Designing a nanobody against a DUF1902 domain-containing protein from Comamonadaceae

The target is a DUF1902 domain-containing protein from Comamonadaceae, with this sequence: MVNVIRPNFNRTPPFVAEVVFDAESGMWVASCDALCVATEAPSYEAVISRFWEVAPEIAAANGISFDENSRVEFRHIEDANTRKAL

The starting nanobody, numbered sequentially along the chain, is: QVQLVESGGGLVQAGGSLRLSCAASESIFSDYPIGWFRQAPGPEREFVATILSGSGRTYYRNSVKGRFTISRDNAKNTVYLQMNNMKPEDTAVYYCAAGKHFVGNPAGLWDYWGQGTQVTVSS

The two are predicted to dock like this:
């Protein structure tokens, strides 16, 4: 039996935030189920900025560990039809 | 002033359906995400669903996905919560709320609240 205590820094994977463009409204939407966050803005840069503005406060209020060392992977997938709607 | 008014609560048998309505003032409806929270006997209001004002995208608590649907009627400035296949654990006072462009709990981050409507699901 091996009794080893090690820091476990690699067990906290980055949060995944989905980013989509809603062509009907012209809004960019960023959401992360694990943080209970969803927000929208008129541009890609604005929605990423707003996500970082609101996510720490929402996570803290929901008892979810999220701080300045937490990582977020922003996933946005496009095809030719998405670009036409922009 | 009253800016959000819930209606449609009541008593329903398990497996049944109800539709809640949240009538909103024009300014709230056009500018704010609107969501539903519920409070059973216990300490906190829990998030149920939200709909974003611009995109109309919807977000749900996991325990209600597939059973509840939130929607908007822009002509009536009204948000609906259609609750299907209801279970005794859905028994609560349901609150309509409007807030900044985000989803989730806590209730303190939502700026406007209705007065609540009781939903009771009997077994």
């Amino acid at each position: 039996m091996v009794n080893v205590i090690r820091p476990n820094f690699n067990r906290t994977p980055p949060f995944v935030a989905e980013v989509v463009f809603d062509a009907e409204s012209g809004m960019w939407v960023a959401s992360c189920d694990a943080l209970c966050v969803a927000t929208e803005a008129p541009s890609y840069e604005a929605v990423i900025s707003r996500f970082w503005e609101v996510a720490p406060e929402i996570a803290a209020a929901n008892g979810i560990s999220f701080d300045e060392n937490s990582r977020v992977e922003f996933r946005h997938i496009e095809d030719a039809n998405t670009r036409k709607a922009l | 002033q009253v800016q959000l008014v819930e209606s449609g609560g009541g008593l329903v048998q398990a497996g049944g359906s109800l539709r809640l309505s949240c009538a909103a003032s024009e300014s709230i409806f056009s500018d704010y995400p609107i969501g539903w929270f519920r409070q059973a006997p216990g300490p906190e209001r829990e998030f149920v669903a939200t709909i974003l004002s611009g995109s109309g995208r919807t977000y749900y608590r996991n325990s209600v996905k597939g059973r509840f649907t939130i929607s908007r009627d822009n002509a009536k400035n009204t948000v609906y919560l259609q609750m299907n296949n209801m279970k005794p654990e859905d028994t609560a006072v349901y609150y309509c709320a409007a807030g900044k462009h985000f989803v989730g709990n806590p209730a303190g981050l939502w700026d406007y609240w209705g007065q609540g409507t009781q939903v009771t699901v009997s077994s």

All structures and changes in binding here come from computation, and none has been measured.

The variant L52D is predicted to be very harmful. The binder's L52, in CDR2, rests against E40 on a target strand, and with aspartate there the complex cannot be modelled reliably. The replacement probably costs a nonpolar contact while putting one negative charge beside another. The starting nanobody remains the working design.

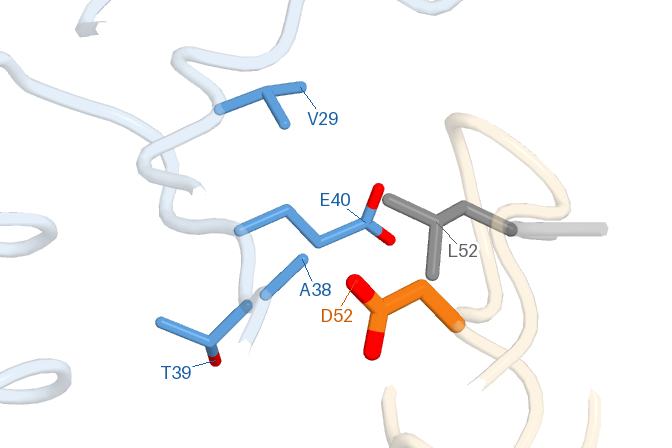
L52D near target A38, T39 and E40, with the old side chain gray, the new one orange and target residues blue. Dashes in these pictures mark polar contacts in a single prediction; the text follows the consensus of the predictions, so the two can differ.

With L52K + L109R, predicted affinity decreases sharply. Binder L109, in CDR3, lies against the target's helical E57 and I58, so each leucine has a glutamate neighbor. Positive charges might seem a natural match, but no dependable binding arrangement emerges. Leucine's nonpolar surface may matter more, though the two effects cannot be separated.

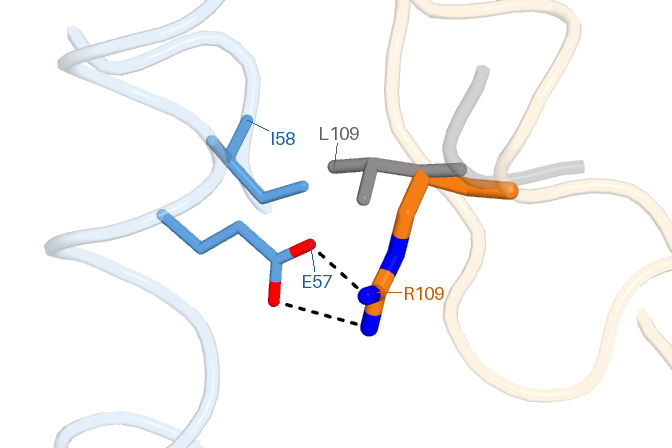
L109R beside target E57 and I58.

G54L is expected to hurt. Binder G54 hydrogen bonds to target E40 through its backbone, and the variant's placement is uncertain. Leucine could in principle make the same bond, so the contacts do not explain the loss.

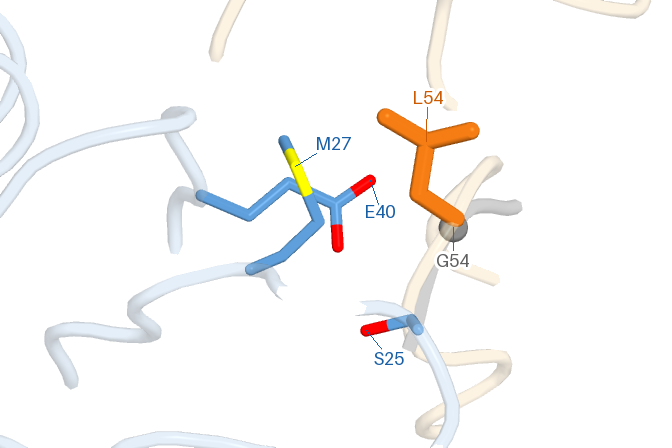
G54L with target S25, M27 and E40.

S55E + L109W is predicted to be harmful. Binder S55 touches target D22 and hydrogen bonds to E40 through both backbone and side chain. Glutamate would add negative charge between those acids, while tryptophan would add bulk against target E57 and I58. Either could be why the modelled binding mode becomes unclear.

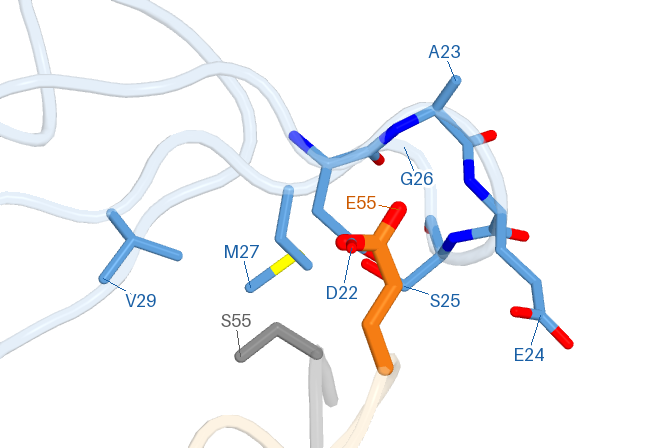
S55E laid onto the earlier design's pose, near target D22, S25 and M27.

For L52T, predicted affinity decreases, and the model cannot place the nanobody with confidence. Threonine is uncharged, so repulsion from target E40 cannot be the whole problem at this position. A shorter, more polar side chain probably fills leucine's space poorly.

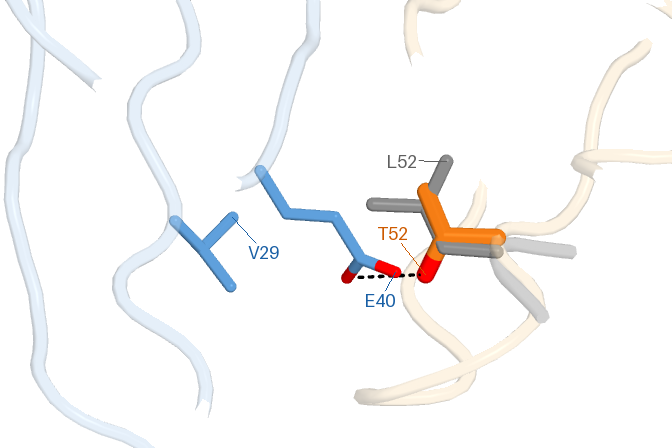
L52T with target V29 and E40.

G104S + L109R is expected to hurt. Binder G104, in CDR3, only grazes target C36, whereas L109 has firmer contact with the target helix at E57 and I58. The variant gives no trustworthy structure to show which replacement is responsible.

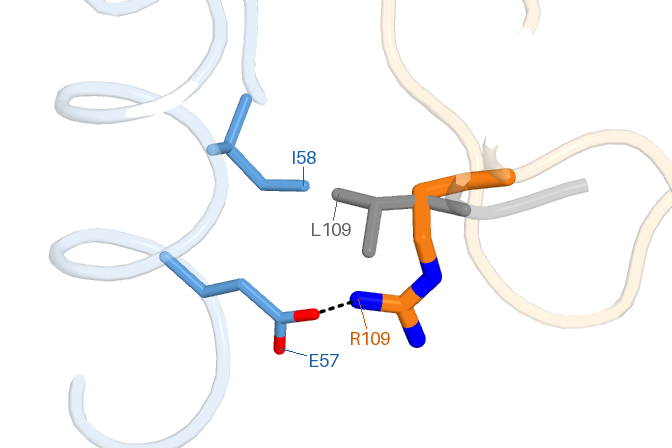
L109R next to target E57 and I58.

S55N is predicted to be harmful, and it leaves the interface unresolved. Asparagine can donate hydrogen bonds, but its amide is larger and reaches farther than serine's hydroxyl. The site between target D22 and E40 seems to need a particular geometry as well as polarity.

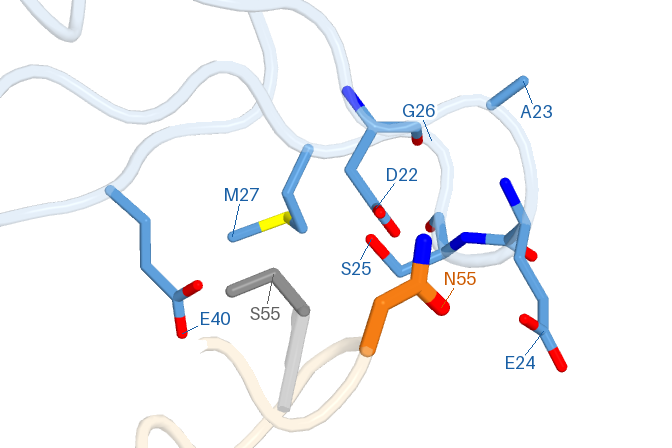
S55N laid onto the earlier design's pose, near target D22, M27 and E40.

With L52I + P106N, predicted affinity decreases. Isoleucine keeps the nonpolar character next to target E40 but branches closer to the backbone. Asparagine replaces a CDR3 proline that leans on the target's helical A61. With no reliable model of the complex, neither can be singled out.

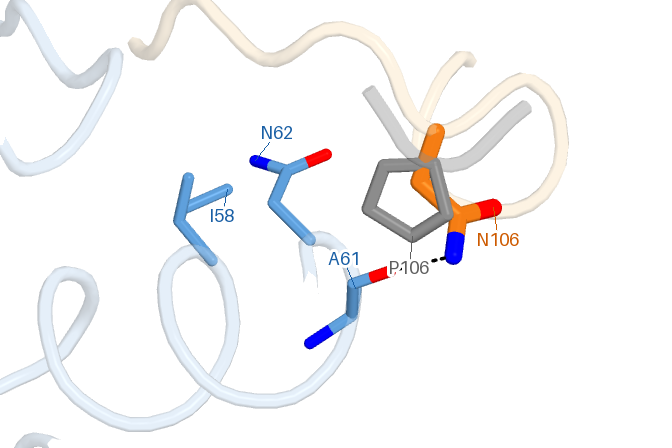
P106N with target I58, A61 and N62.

R57Y + P106N is predicted to be helpful. In CDR2, R57 touches only target V29, while Y57 spreads across V29, S31 and A38 and hydrogen bonds to S31. A flat ring with a hydroxyl plausibly suits these small strand residues. Binder N106 keeps the contact with target A61 and adds a hydrogen bond to its backbone, which proline cannot donate.

Nearby, binder L52 gains contact with target T39, binder Y59 shifts from A38 to C36, and binder N105 bonds to N62. The credit belongs to the pair, although the result suggests that L52I was the liability in the previous variant. Both replacements enter the working design.

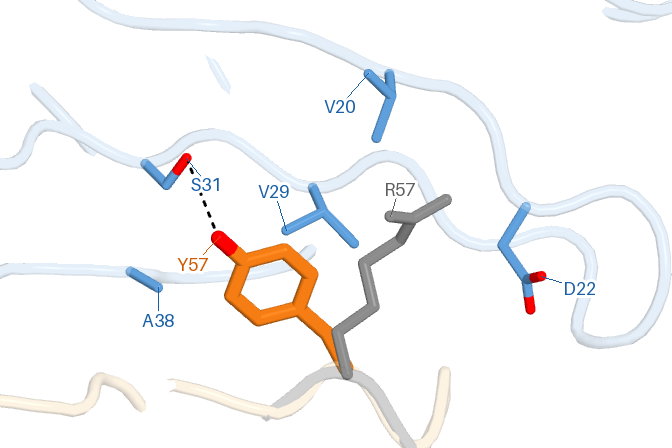
R57Y over target V29, S31 and A38.

S55E + Y59W is expected to hurt. Glutamate again displaces the serine bonded to target E40, and tryptophan enlarges the CDR2 ring that sits against target C36. The modelled arrangement is unreliable. Charge repulsion at binder position 55 is plausible, but the tryptophan may contribute.

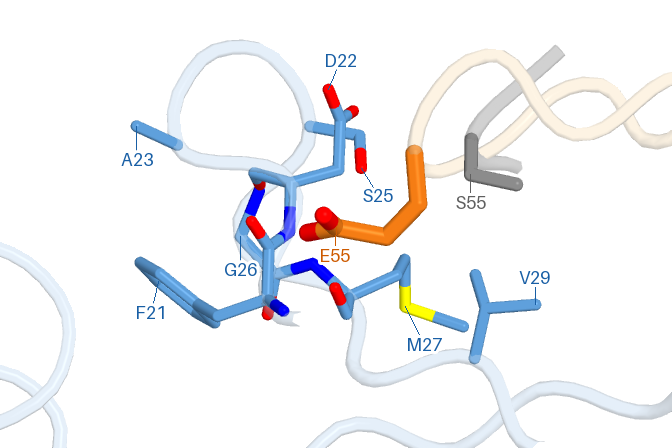
S55E laid onto the earlier design's pose, near target D22, M27 and V29.

For S53G + S55D, predicted affinity decreases steeply, with no convincing complex. Binder S53 only brushes target E40, so its side chain has little contact to lose. Aspartate at 55 is the likelier culprit, since it trades a hydrogen bond donor for a negative charge near target D22 and E40.

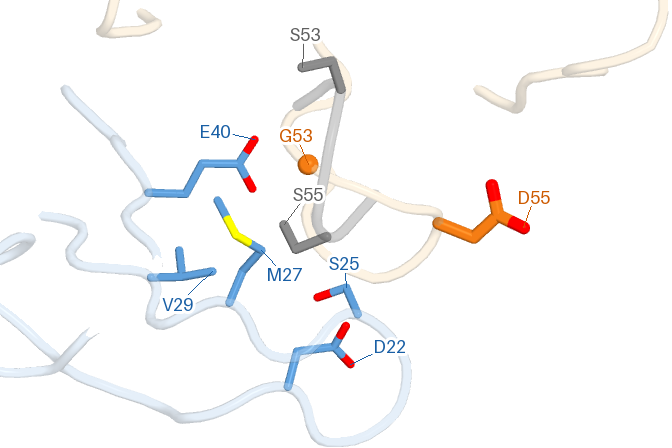
S55D and S53G laid onto the earlier design's pose, near target D22 and E40.

Y57W + V103H is predicted to be harmless, though no improvement. Binder W57 covers the same target V29, S31 and A38 but lacks the bond to S31. In CDR3, V103 lies against target A38 and pairs with it backbone to backbone, whereas H103 touches I58 instead. Also lost are binder Y59's contact with C36, H101's backbone bond to T39 and F102's contact with V54. These losses do not explain the level outcome, and the working design stays as it is.

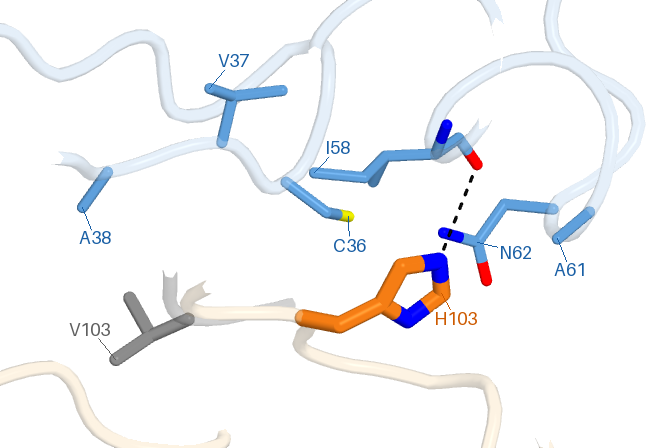
V103H with target A38 and I58.

S55K + G104I + N105K is predicted to be very harmful. It removes the serine hydroxyl bonded to target E40, puts a branched side chain near target C36, and replaces the binder asparagine that touches C36 and bonds to N62. No clear binding mode remains, and any of these replacements could be responsible.

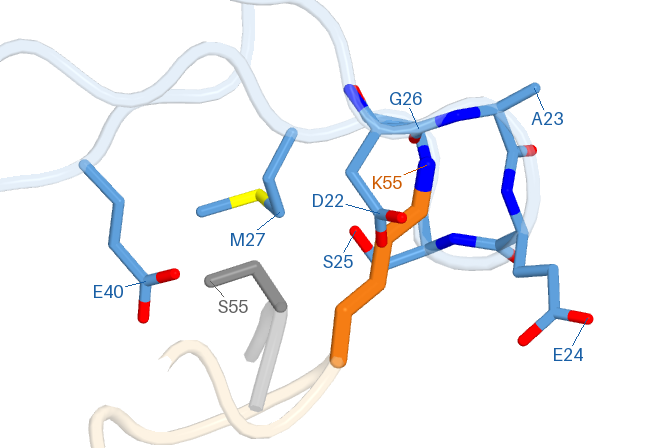
S55K laid onto the earlier design's pose, near target D22, E24 and E40.

With G104S alone, predicted affinity increases. Glycine grazes only target C36, while serine also comes lightly against I58 and N62. It may fill a small gap between the target's strand and helix, or steady CDR3, though such faint contacts cannot settle the reason. This points toward L109R as the problem in the earlier pairing, albeit on a different background. G104S joins the working design.

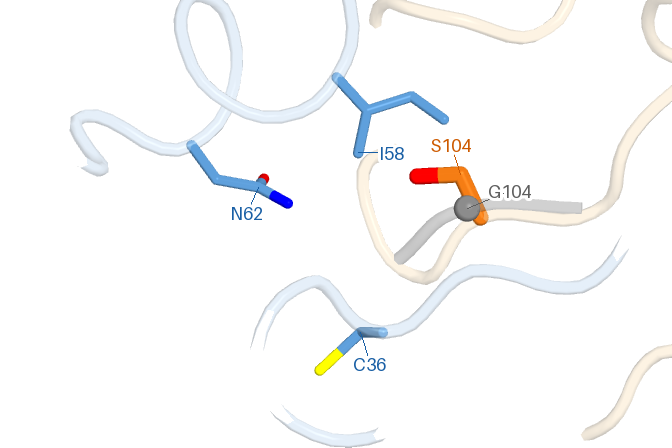
G104S among target C36, I58 and N62.

K100R + S104M is expected to hurt. In CDR3, K100 has a marginal contact with target E57, and arginine keeps no steady contact. Methionine presses on target C36 but gives up the light touches on I58 and N62, while binder F102 loses contact with target T39. A long side chain at 104 may disturb the loop, although the arginine could share the blame.

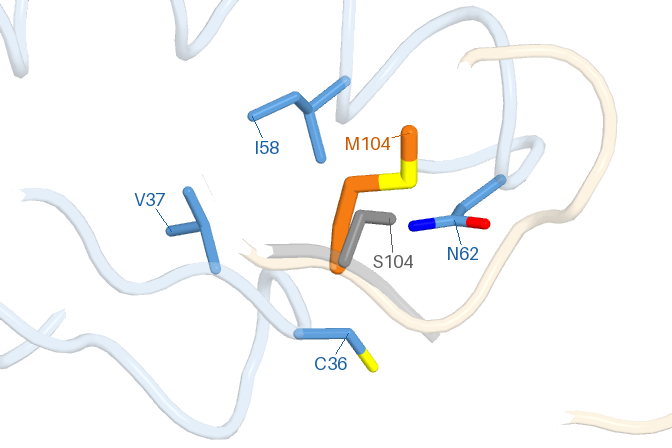
S104M with target C36, I58 and N62.

G54Y is predicted to be harmless, leaving affinity about level. Tyrosine keeps the backbone bond to target E40 and adds contact with M27 and E40, without a net gain. The position evidently can take a large side chain, so the earlier G54L result may reflect shape rather than a need for glycine. The working design is unchanged.

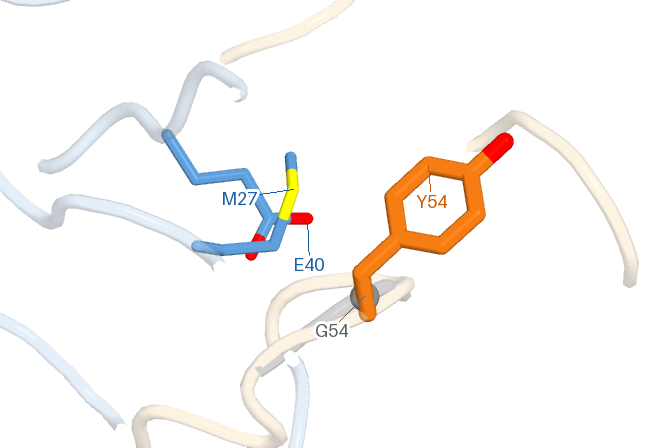
G54Y beside target M27 and E40.

S53G + G54Y + F102Y is predicted to be helpful. Binder position 53, which by now bonds to target E40 through its backbone, keeps that bond as glycine. Y54 again lies against target M27 and E40. In CDR3, Y102 touches the same target residues as phenylalanine: V37 and T39 on the strand, and V54 and I58 on the helix.

Since G54Y alone makes little difference, the gain presumably needs one of the other replacements or the combination. Glycine might let CDR2 accommodate the neighboring ring, but the contacts do not reveal the cause. All three are carried into the working design.

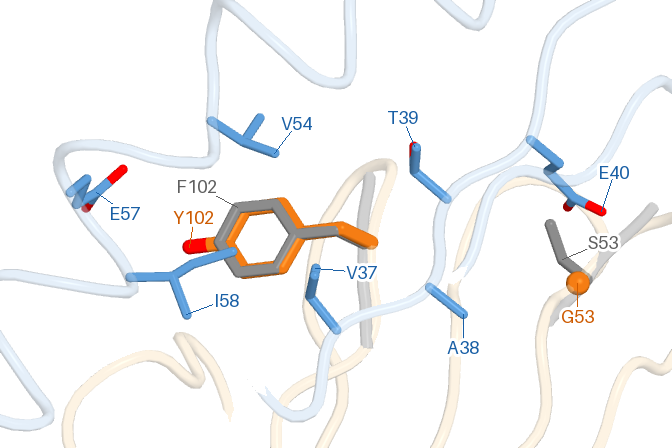
F102Y and S53G with target V37, T39, E40, V54 and I58.

With L52F + N105V, predicted affinity decreases greatly. Phenylalanine meets target A38, T39 and E40 just as leucine does, but neighboring binder G53 loses its bond to E40. Valine still touches target C36, yet lacks the backbone pairing that N105 makes with it in the working design. Binder Y102 loses contact with V37, and binder N106 gains contact with A61 but loses its bond to N62. The replacements seem to nudge both loops out of their hydrogen bonding positions, though their separate roles are unknown.

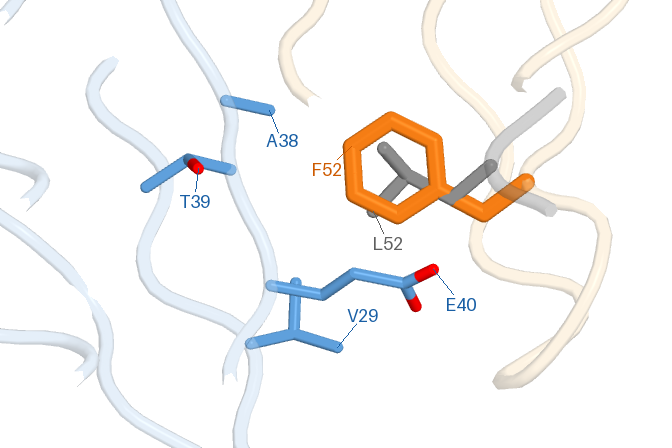
L52F against target A38, T39 and E40.

L52A + N106Y is expected to hurt badly, and the complex cannot be placed reliably. Alanine removes most of the side chain covering target A38, T39 and E40. Tyrosine removes the amide that bonds to target N62 and the backbone of A61. Both are plausible causes, and neither replacement is kept.

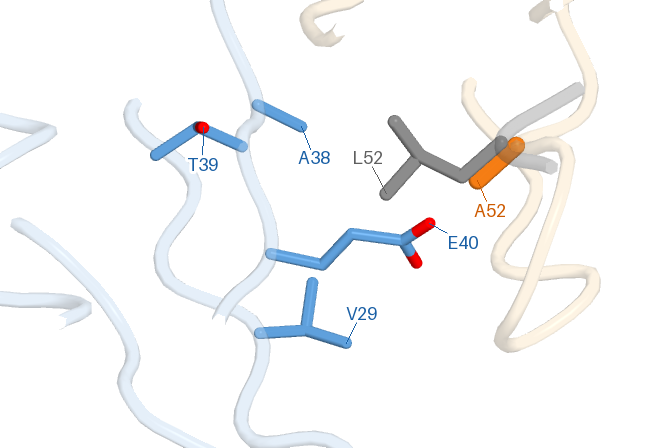
L52A near target A38, T39 and E40.

The best design overall carries S53G + G54Y + R57Y + F102Y + G104S + P106N. Its predicted binding is far better than that of the starting nanobody, and its interface is modelled with confidence. Its sequence is: QVQLVESGGGLVQAGGSLRLSCAASESIFSDYPIGWFRQAPGPEREFVATILGYSGYTYYRNSVKGRFTISRDNAKNTVYLQMNNMKPEDTAVYYCAAGKHYVSNNAGLWDYWGQGTQVTVSS

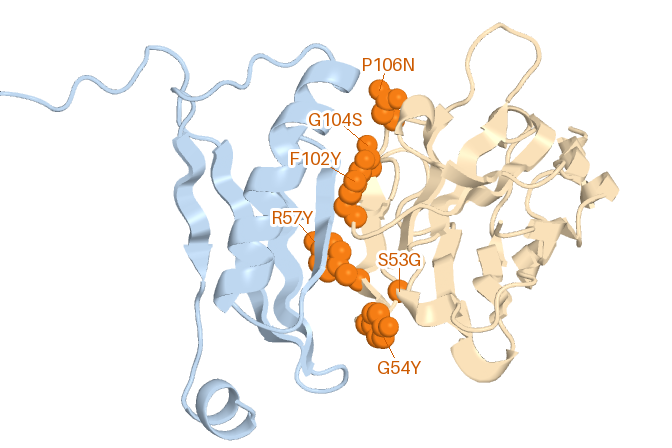
The whole final complex, with the target pale blue, the binder pale orange and side chains that differ from the start as orange spheres.

The predictions favor a binder that hydrogen bonds along the target's strand from C36 to E40 and covers the surfaces on either side. In CDR2, the backbones of G53, Y54 and S55 gather around target E40, supported by the serine hydroxyl. Keep that serine and keep leucine at 52, since every variant replacing either is predicted to be worse. Tyrosines at binder 54, 57 and 59 cover target M27, V29, S31, C36 and A38, with Y57 also bonding to S31.

In CDR3, the favored arrangement has the backbones of H101, V103 and N105 bonding to target T39, A38 and C36, respectively, although losing the first two bonds is tolerated in one variant. The predictions also favor an aromatic ring at binder 102 between strand and helix, a small serine at 104, asparagine at 106 toward target A61 and N62, and leucine at 109 against target E57, I58 and A61. They argue against negative charge near target D22 and E40, and variants with bulk at binder 104 or 109 fare poorly, though always alongside other replacements. Nor do they support adding positive charge simply because the target is acidic: shape and well-placed hydrogen bonds appear to be the better guide.